# Reshaping a minibinder against a DUF1569 protein

The starting design is a 94-residue minibinder that rests its second, third and fourth helices against the target, a DUF1569 domain-containing protein from Chitinophagaceae. All structures and binding effects here are model predictions, and experiments might show otherwise.

Target: MDNLFEPTTADVVISRLEKIQLTTQPRWGKMNAAQMMAHCQATFEVFFGEKRLKRGLPAILFGKMAKKKLFINKPWPKNLPTAREFKIADQRDMLQEKAKLVSLIKRFSTEGYMITETIHPFFGKMSSQEWAMFAYKHLDHHLTQFGA

Starting design: MSKSKRKSSKSNREEFEELIRALKRKERKLLRLLRLSKGGSSEVSEILRQALRFLQRFLKRVEEARKKGMSVDDVWKDILRRIMSGEFDDDDDS

The two are predicted to dock like this:
């Protein structure tokens, strides 16, 4: 399974992001391209400890099962729910958000392996390898959403 | 070609059965934890009871969804929504 610690995988994801134009329309959902790029930053912000969310009782009960379901080698379903804290409804500058996202991807790809284990607010314990796979699948899902 | 890379061949019914078995396993664990908590903190016991009530209601809904022939993916979206909201009841959010 692809993961963002692989340099070629990170380069391919960045190349796909560069193909998205301001006017590119999503195949599903309500976000425009700039909003999607802002939304995708959240995974990395949580990983680097720059955004903290509380772990509720449903996450404690079901997080491991949900993680297992999402990590199968199969595309995610369209229109998955998004946490309220990660919903983007305001106007965004695509060049600015793209630059932020690319910077986070590069930082994760080169430094992320050093953080050996963290607690994901929704999925519980995650190894660095699991984070690398999750981050790839999340980006791939939204890139596919925008035809890239 | 490894079959593990193409495990999307599981039927909707098989995925429901696996989910229901997993939920029943969690129910048994919660019941055991609740029994062990009786000599300790009443706050811990109350949290376990809340979790158990939710799990039992949710299991019932999953079994009904299976009977109706619903997609197991819709059940997983419901689980994810609850995880992300931090609330057991979708209640009148639905």
């Amino acid at each position: 399974m692809d993961n963002l610690f692989e340099p070629t995988t990170a380069d391919v994801v960045i190349s796909r992001l560069e193909k998205i134009q301001l006017t590119t329309q999503p195949r599903w959902g309500k976000m425009n391209a700039a909003q999607m790029m802002a939304h995708c930053q959240a995974t990395f912000e949580v990983f680097f400890g720059e955004k903290r969310l509380k772990r509720g009782l449903p996450a404690i009960l079901f997080g491991k099962m949900a993680k297992k379901k999402l990590f199968i080698n199969k595309p995610w379903p369209k229109n998955l729910p998004t946490a309220r804290e990660f919903k983007i409804a305001d106007q965004r500058d695509m060049l600015q958000e793209k630059a932020k996202l690319v910077s986070l991807i590069k930082r994760f790809s080169t430094e992320g392996y050093m953080i050996t284990e963290t607690i994901h607010p929704f999925f519980g314990k995650m190894s660095s390898q699991e984070w690398a796979m999750f981050a790839y699948k999340h980006l791939d899902h939204h890139l596919t959403q925008f035809g890239a | 070609m490894s079959k593990s890379k193409r495990k999307s061949s599981k039927s909707n019914r098989e995925e429901f059965e696996e989910l229901i078995r997993a939920l029943k396993r969690k129910e048994r664990k919660l019941l055991r934890l609740l029994r062990l908590s009786k000599g300790g903190s009443s706050e811990v016991s109350e949290i376990l009871r809340q979790a158990l009530r939710f799990l039992q209601r949710f299991l019932k809904r999953v079994e009904e969804a299976r009977k109706k022939g619903m997609s197991v993916d819709d059940v997983w979206k419901d689980i994810l929504r609850r995880i992300m909201s931090g609330e057991f009841d979708d209640d009148d959010d639905s």

The binder covers a largely hydrophobic helical stretch of the target, L57 to L70, along with the P77 to A83 loop and F122. Binder E15 and D73 form salt bridges with target K69. Each step mutates the working design, the best so far.

## I47->R + L80->F + D93->F

Problem: Do these mutations do anything to binding at all?

Solution: Yes, they are predicted to strengthen it. On helix 4, binder F80 keeps target L70 and P81 and trades F123 for A66 and K69. Binder R47 loses target L57, and position 93 still makes no steady contact. The broader aromatic ring plausibly helps, but its share cannot be separated. All three mutations enter the working design.

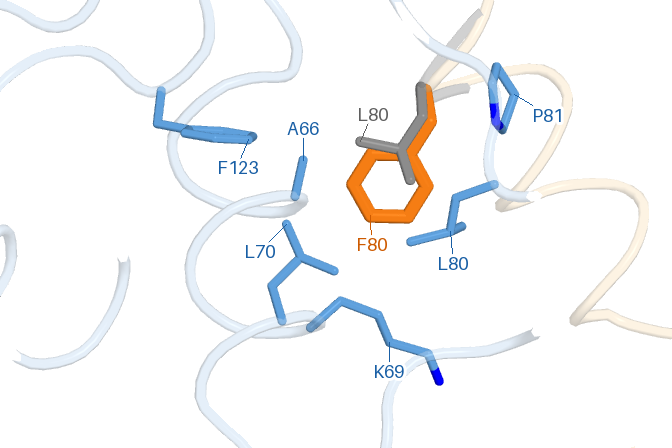
Binder L80->F, old side chain gray and new orange, with target A66, K69, L70, L80, P81 and F123 in blue. Only one of the repeated predictions is pictured each time, with dashes for its possible hydrogen bonds; the discussion ignores those that don't recur across predictions.

## L30->N + R82->E + I83->L

Problem: Is there any binding benefit from this trio?

Solution: None; it is a large predicted liability, and is dropped. Binder L83 keeps target A59 and F62 but loses P58 and F122, E82 only grazes P58, and position 30 stays marginal. The binder also shifts. Isoleucine's branching may fit this hydrophobic patch better, though no mutation is tested alone.

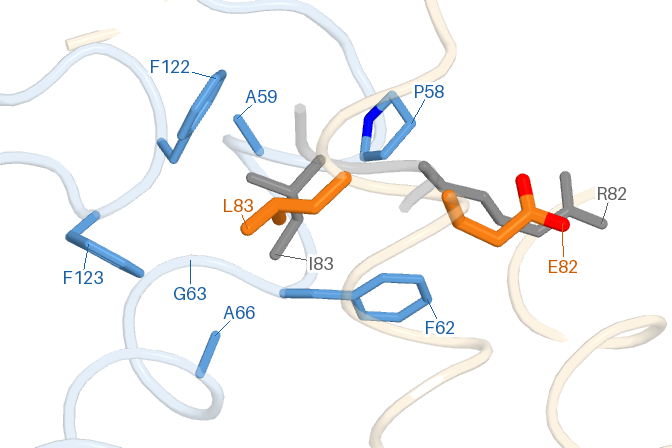
Binder I83->L and R82->E near target P58, A59, F62 and F122.

## A51->G

Problem: Is this variant a stronger binder than the working design, or a weaker one?

Solution: Neither; predicted binding is equivalent. Binder A51, on helix 3, lies against target L57, whereas glycine only brushes L57 and L61. The methyl group seems to add little. A51 stays.

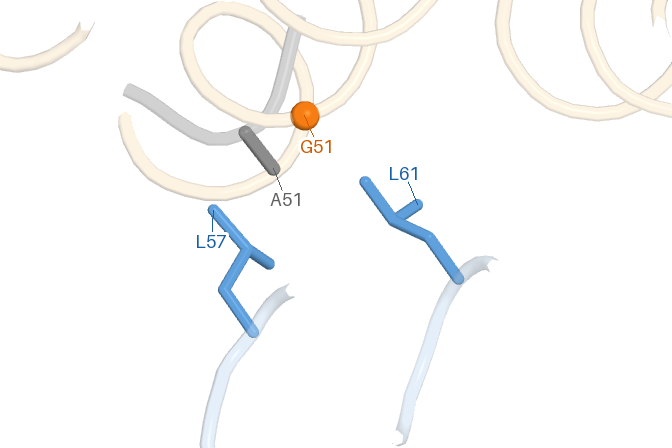
Binder A51->G beside target L57 and L61.

## F54->M + R81->Y

Problem: Does this pair affect binding?

Solution: Yes, it is predicted to weaken it. Binder M54, on helix 3, keeps target L57 and L61 and gains P58, but loses F62. Binder Y81 touches target P81, as arginine does. Losing an aromatic pairing with F62 may be the cost, though either mutation could contribute. Neither is kept.

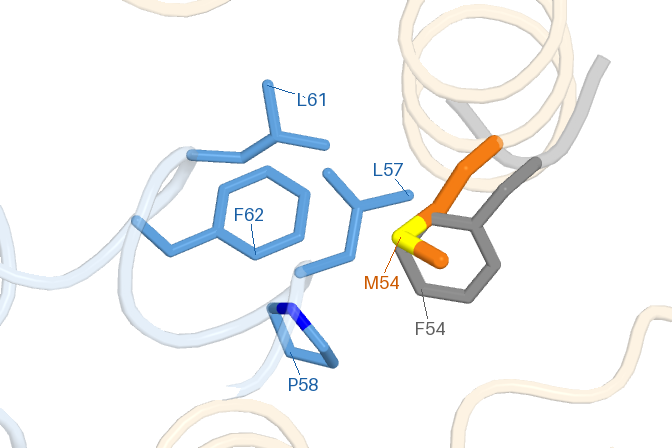
Binder F54->M among target L57, P58, L61 and F62.

## M84->A + F88->T

Problem: Does binding gain from these two mutations?

Solution: Yes, there is a predicted benefit. Binder A84, on helix 4, gives up target A83 but keeps P81, T82 and F122. Loop residue T88 retains target L57 and P58. Smaller side chains may ease the fit, but the contacts do not explain the gain. Both join the working design.

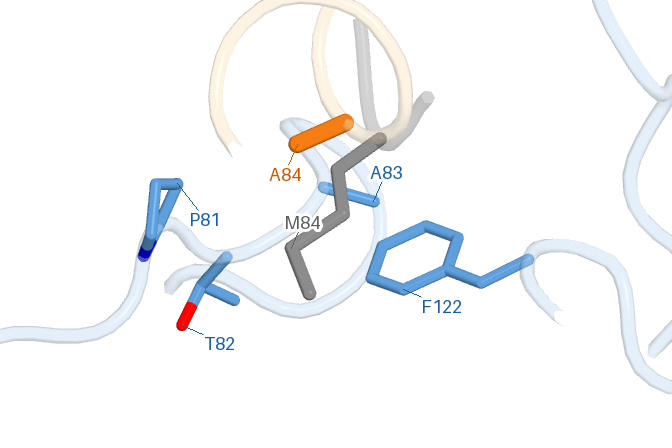
Binder M84->A against target P81, T82, A83 and F122.

## K26->Q

Problem: Stronger or weaker than the working design?

Solution: Neither, by prediction. On helix 2, binder K26 leans on target L61, while glutamine hydrogen-bonds to that residue's backbone. A new hydrogen bond need not pay, since both partners must give up water. K26 remains.

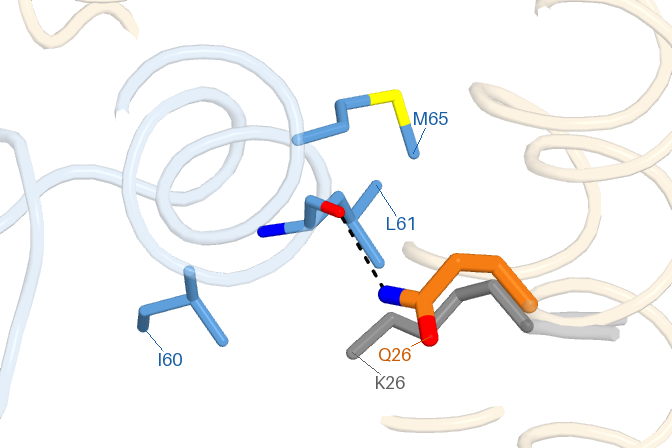
Binder K26->Q near target I60, L61 and M65.

## L55->D

Problem: Does this mutation change binding at all?

Solution: Yes, predicted binding weakens. Binder L55, on helix 3, skims target L61 and F62. Aspartate skims only L61, and binder L23 loses target M65. Its short side chain holds charge near the backbone and suits helices poorly, which may unsettle local packing. L55 stays.

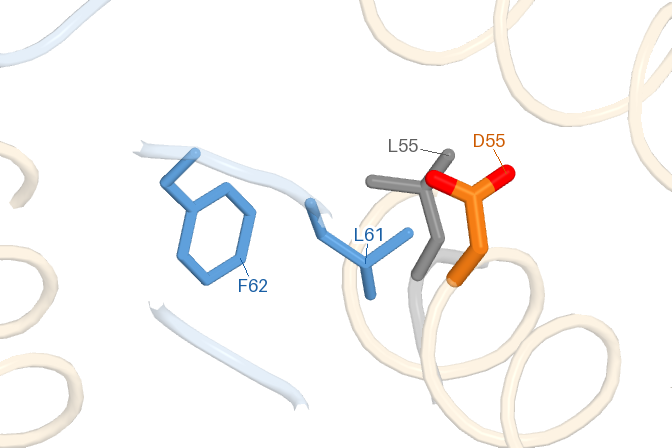
Binder L55->D beside target L61 and F62.

## D73->S

Problem: Any binding benefit here?

Solution: No benefit and no harm are predicted. Binder D73, on helix 4, now hardly reaches target K69, and serine makes no steady contact, so there is apparently little to lose. D73 is retained.

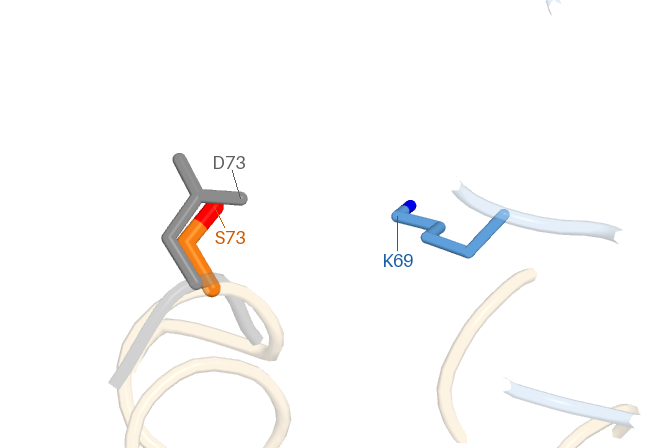
Binder D73->S near target K69.

## R82->L

Problem: Which describes this variant, a stronger binder or a weaker one?

Solution: Neither; it is expected to bind equivalently. At binder position 82, both side chains rest on target P58. Leucine probably substitutes for arginine's hydrocarbon stem, suggesting that the positive charge is dispensable. R82 stays.

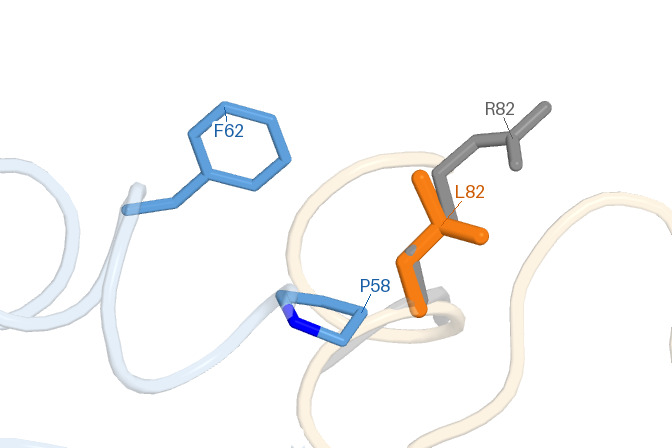
Binder R82->L near target P58 and F62.

## L23->T + F54->S + G86->S

Problem: Do these mutations do anything to binding?

Solution: Yes, they sharply weaken it in the prediction. Binder L23 covers target F62 and M65, but threonine barely reaches M65. Binder F54 spans target L57, P58, L61 and F62, while serine only grazes the leucines. Loop position 86 stays peripheral. Stripping hydrophobic cover is the likely cause, and the set is discarded.

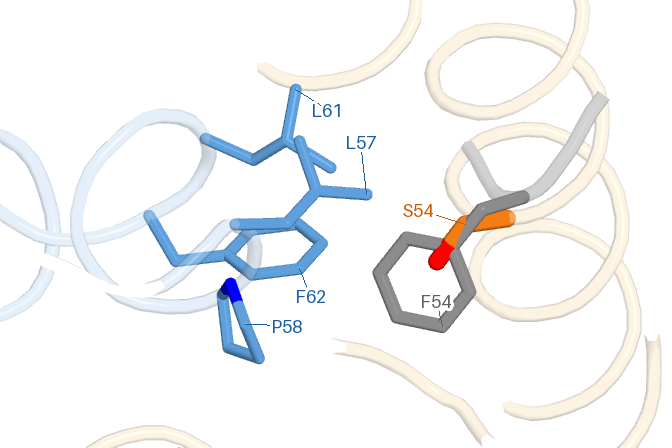
Binder F54->S facing target L57, P58, L61 and F62.

## L55->E

Problem: Is there a binding benefit from glutamate?

Solution: No predicted benefit, and no harm. Binder E55 keeps leucine's light touch on target L61 and F62. Charge alone therefore cannot explain aspartate's result; glutamate's extra length and greater helix propensity may make the difference. L55 remains.

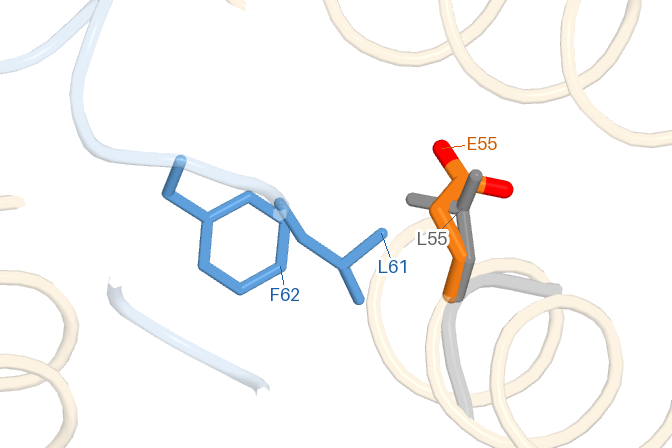
Binder L55->E beside target L61 and F62.

## K77->M

Problem: Is this a stronger or a weaker binder?

Solution: A stronger one, as modelled. Binder K77, on helix 4, has no steady contact in the working design, whereas methionine settles against target P77, L80 and P81. A flexible, nonpolar side chain appears to suit this proline-rich loop, even though binder F80 loses target K69. M77 is carried forward.

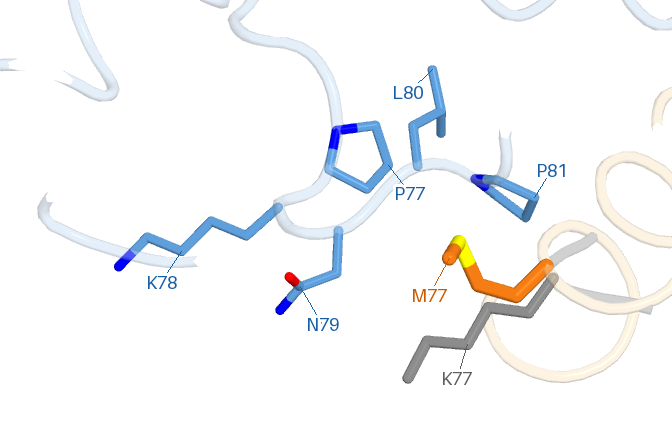
Binder K77->M along the target loop from P77 to P81.

## E15->Q + F54->L + W76->F

Problem: Does this combination affect binding?

Solution: Yes, predicted binding is far weaker. Binder E15's salt bridge to target K69 becomes a hydrogen bond, although binder D73 now pairs with that lysine. Binder F76 loses target A66, and L54 keeps all of phenylalanine's partners with a smaller surface. Several modest losses may add up. None of these mutations is kept.

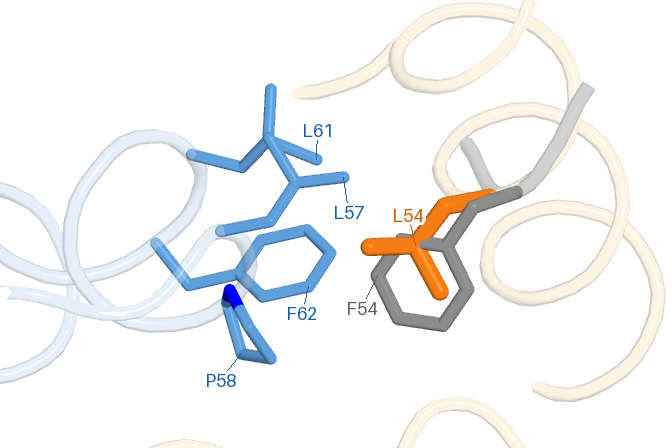
Binder F54->L among target L57, P58, L61 and F62.

## F58->W

Problem: Any binding benefit from tryptophan here?

Solution: None; it is a predicted liability. On helix 3, binder W58 meets target F62 just as phenylalanine does, but binder L55 loses F62 and T88 loses target P58. The larger ring may crowd its neighbors, and a regained salt bridge from binder D73 to target K69 does not compensate. F58 stays.

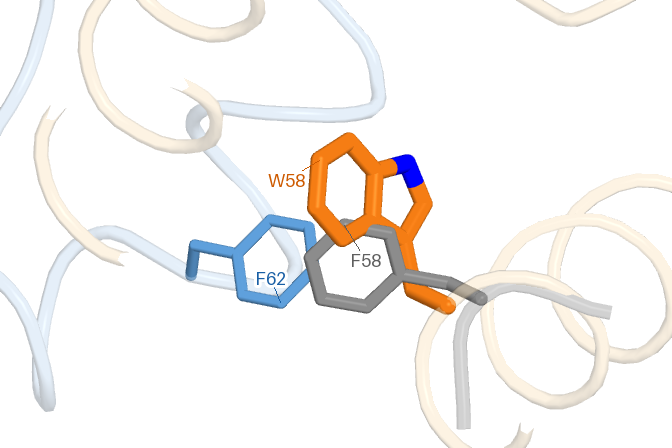
Binder F58->W against target F62.

## F54->L + R82->Y

Problem: Stronger than the working design, or weaker?

Solution: Weaker, by prediction. Both mutated positions keep their partners, though binder A22 loses target M65 and T88 loses target P58. Every variant replacing binder F54 fares worse, which suggests that its ring matters, but each carries other mutations too. The pair is dropped.

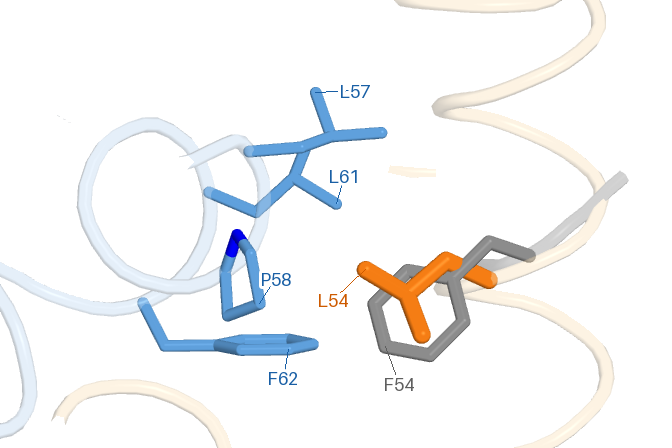
Binder F54->L beside target L57, P58, L61 and F62.

## W76->F

Problem: On its own, does this mutation do anything to binding?

Solution: Not really; it is predicted to be neutral. Binder F76, on helix 4, loses target A66 but keeps M65 and K69, and binder D73 and F80 regain K69. The smaller ring seems sufficient, so it alone cannot explain the earlier triple mutant's decline. W76 remains.

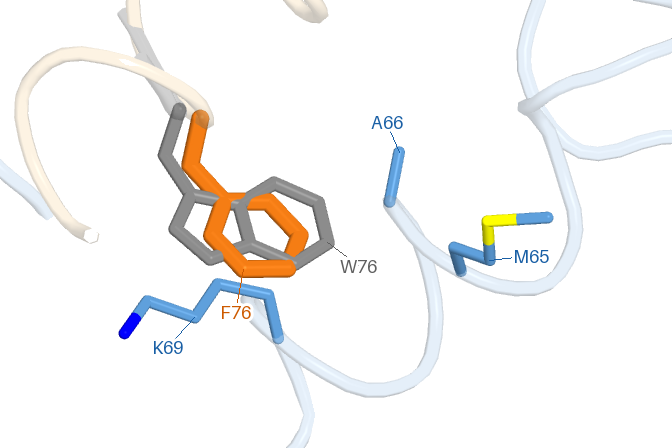
Binder W76->F against target M65, A66 and K69.

## A22->G

Problem: Does binding benefit from glycine here?

Solution: Neither benefit nor harm is predicted. Binder A22, on helix 2, touches target M65, which glycine scarcely reaches. Binder F54 also loses target P58, and L55 loses F62, but these contacts appear expendable. A22 stays.

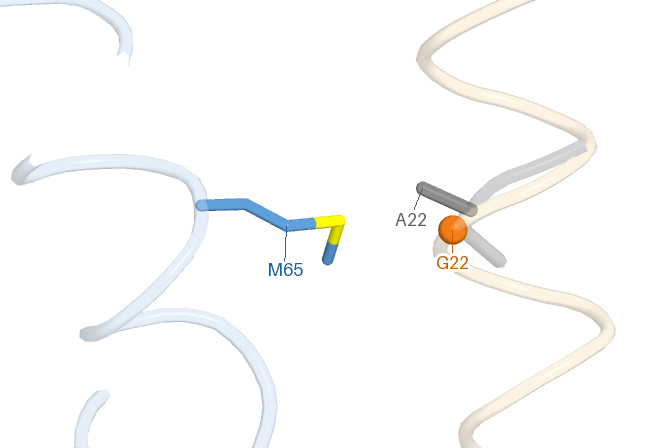
Binder A22->G beside target M65.

## What this target wants

The best design carries I47->R + K77->M + L80->F + M84->A + F88->T + D93->F. It is predicted to bind far better than the start, with a confidently modelled interface.

Final design: MSKSKRKSSKSNREEFEELIRALKRKERKLLRLLRLSKGGSSEVSERLRQALRFLQRFLKRVEEARKKGMSVDDVWMDIFRRIASGETDDDDFS

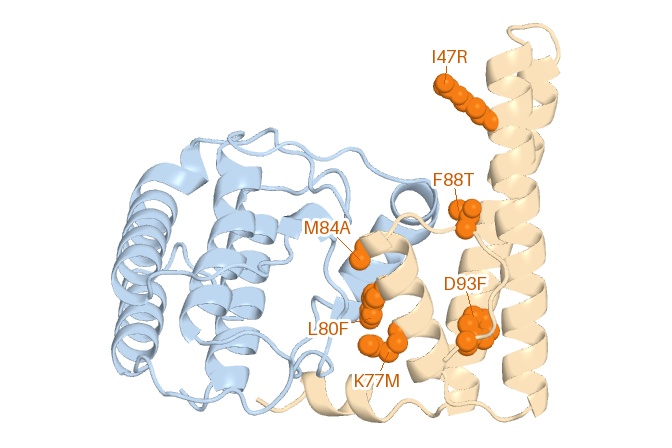
The final complex, target pale blue and binder pale orange, with side chains that differ from the start as orange spheres.

The predictions favor close hydrophobic cover of the target's L57 to M65 stretch, centered on F62, by binder L23, F54, F58, I79 and I83. Along helix 4, they favor an aromatic ring at 76, methionine at 77 against the target's proline-rich loop, phenylalanine at 80 and a small residue at 84, with threonine in the loop at 88. Binder E15 supplies a salt bridge to target K69. The case for M77 and F58 rests on single mutations, while that for E15, L23, F54, F80, I83, A84 and T88 comes from combinations, and I79 is untested.

Binder positions 22, 26, 51, 73 and 82 each tolerate a substitution with little predicted effect. The predictions argue against aspartate at 55, tryptophan at 58, and combinations that shrink F54 or reshape I83.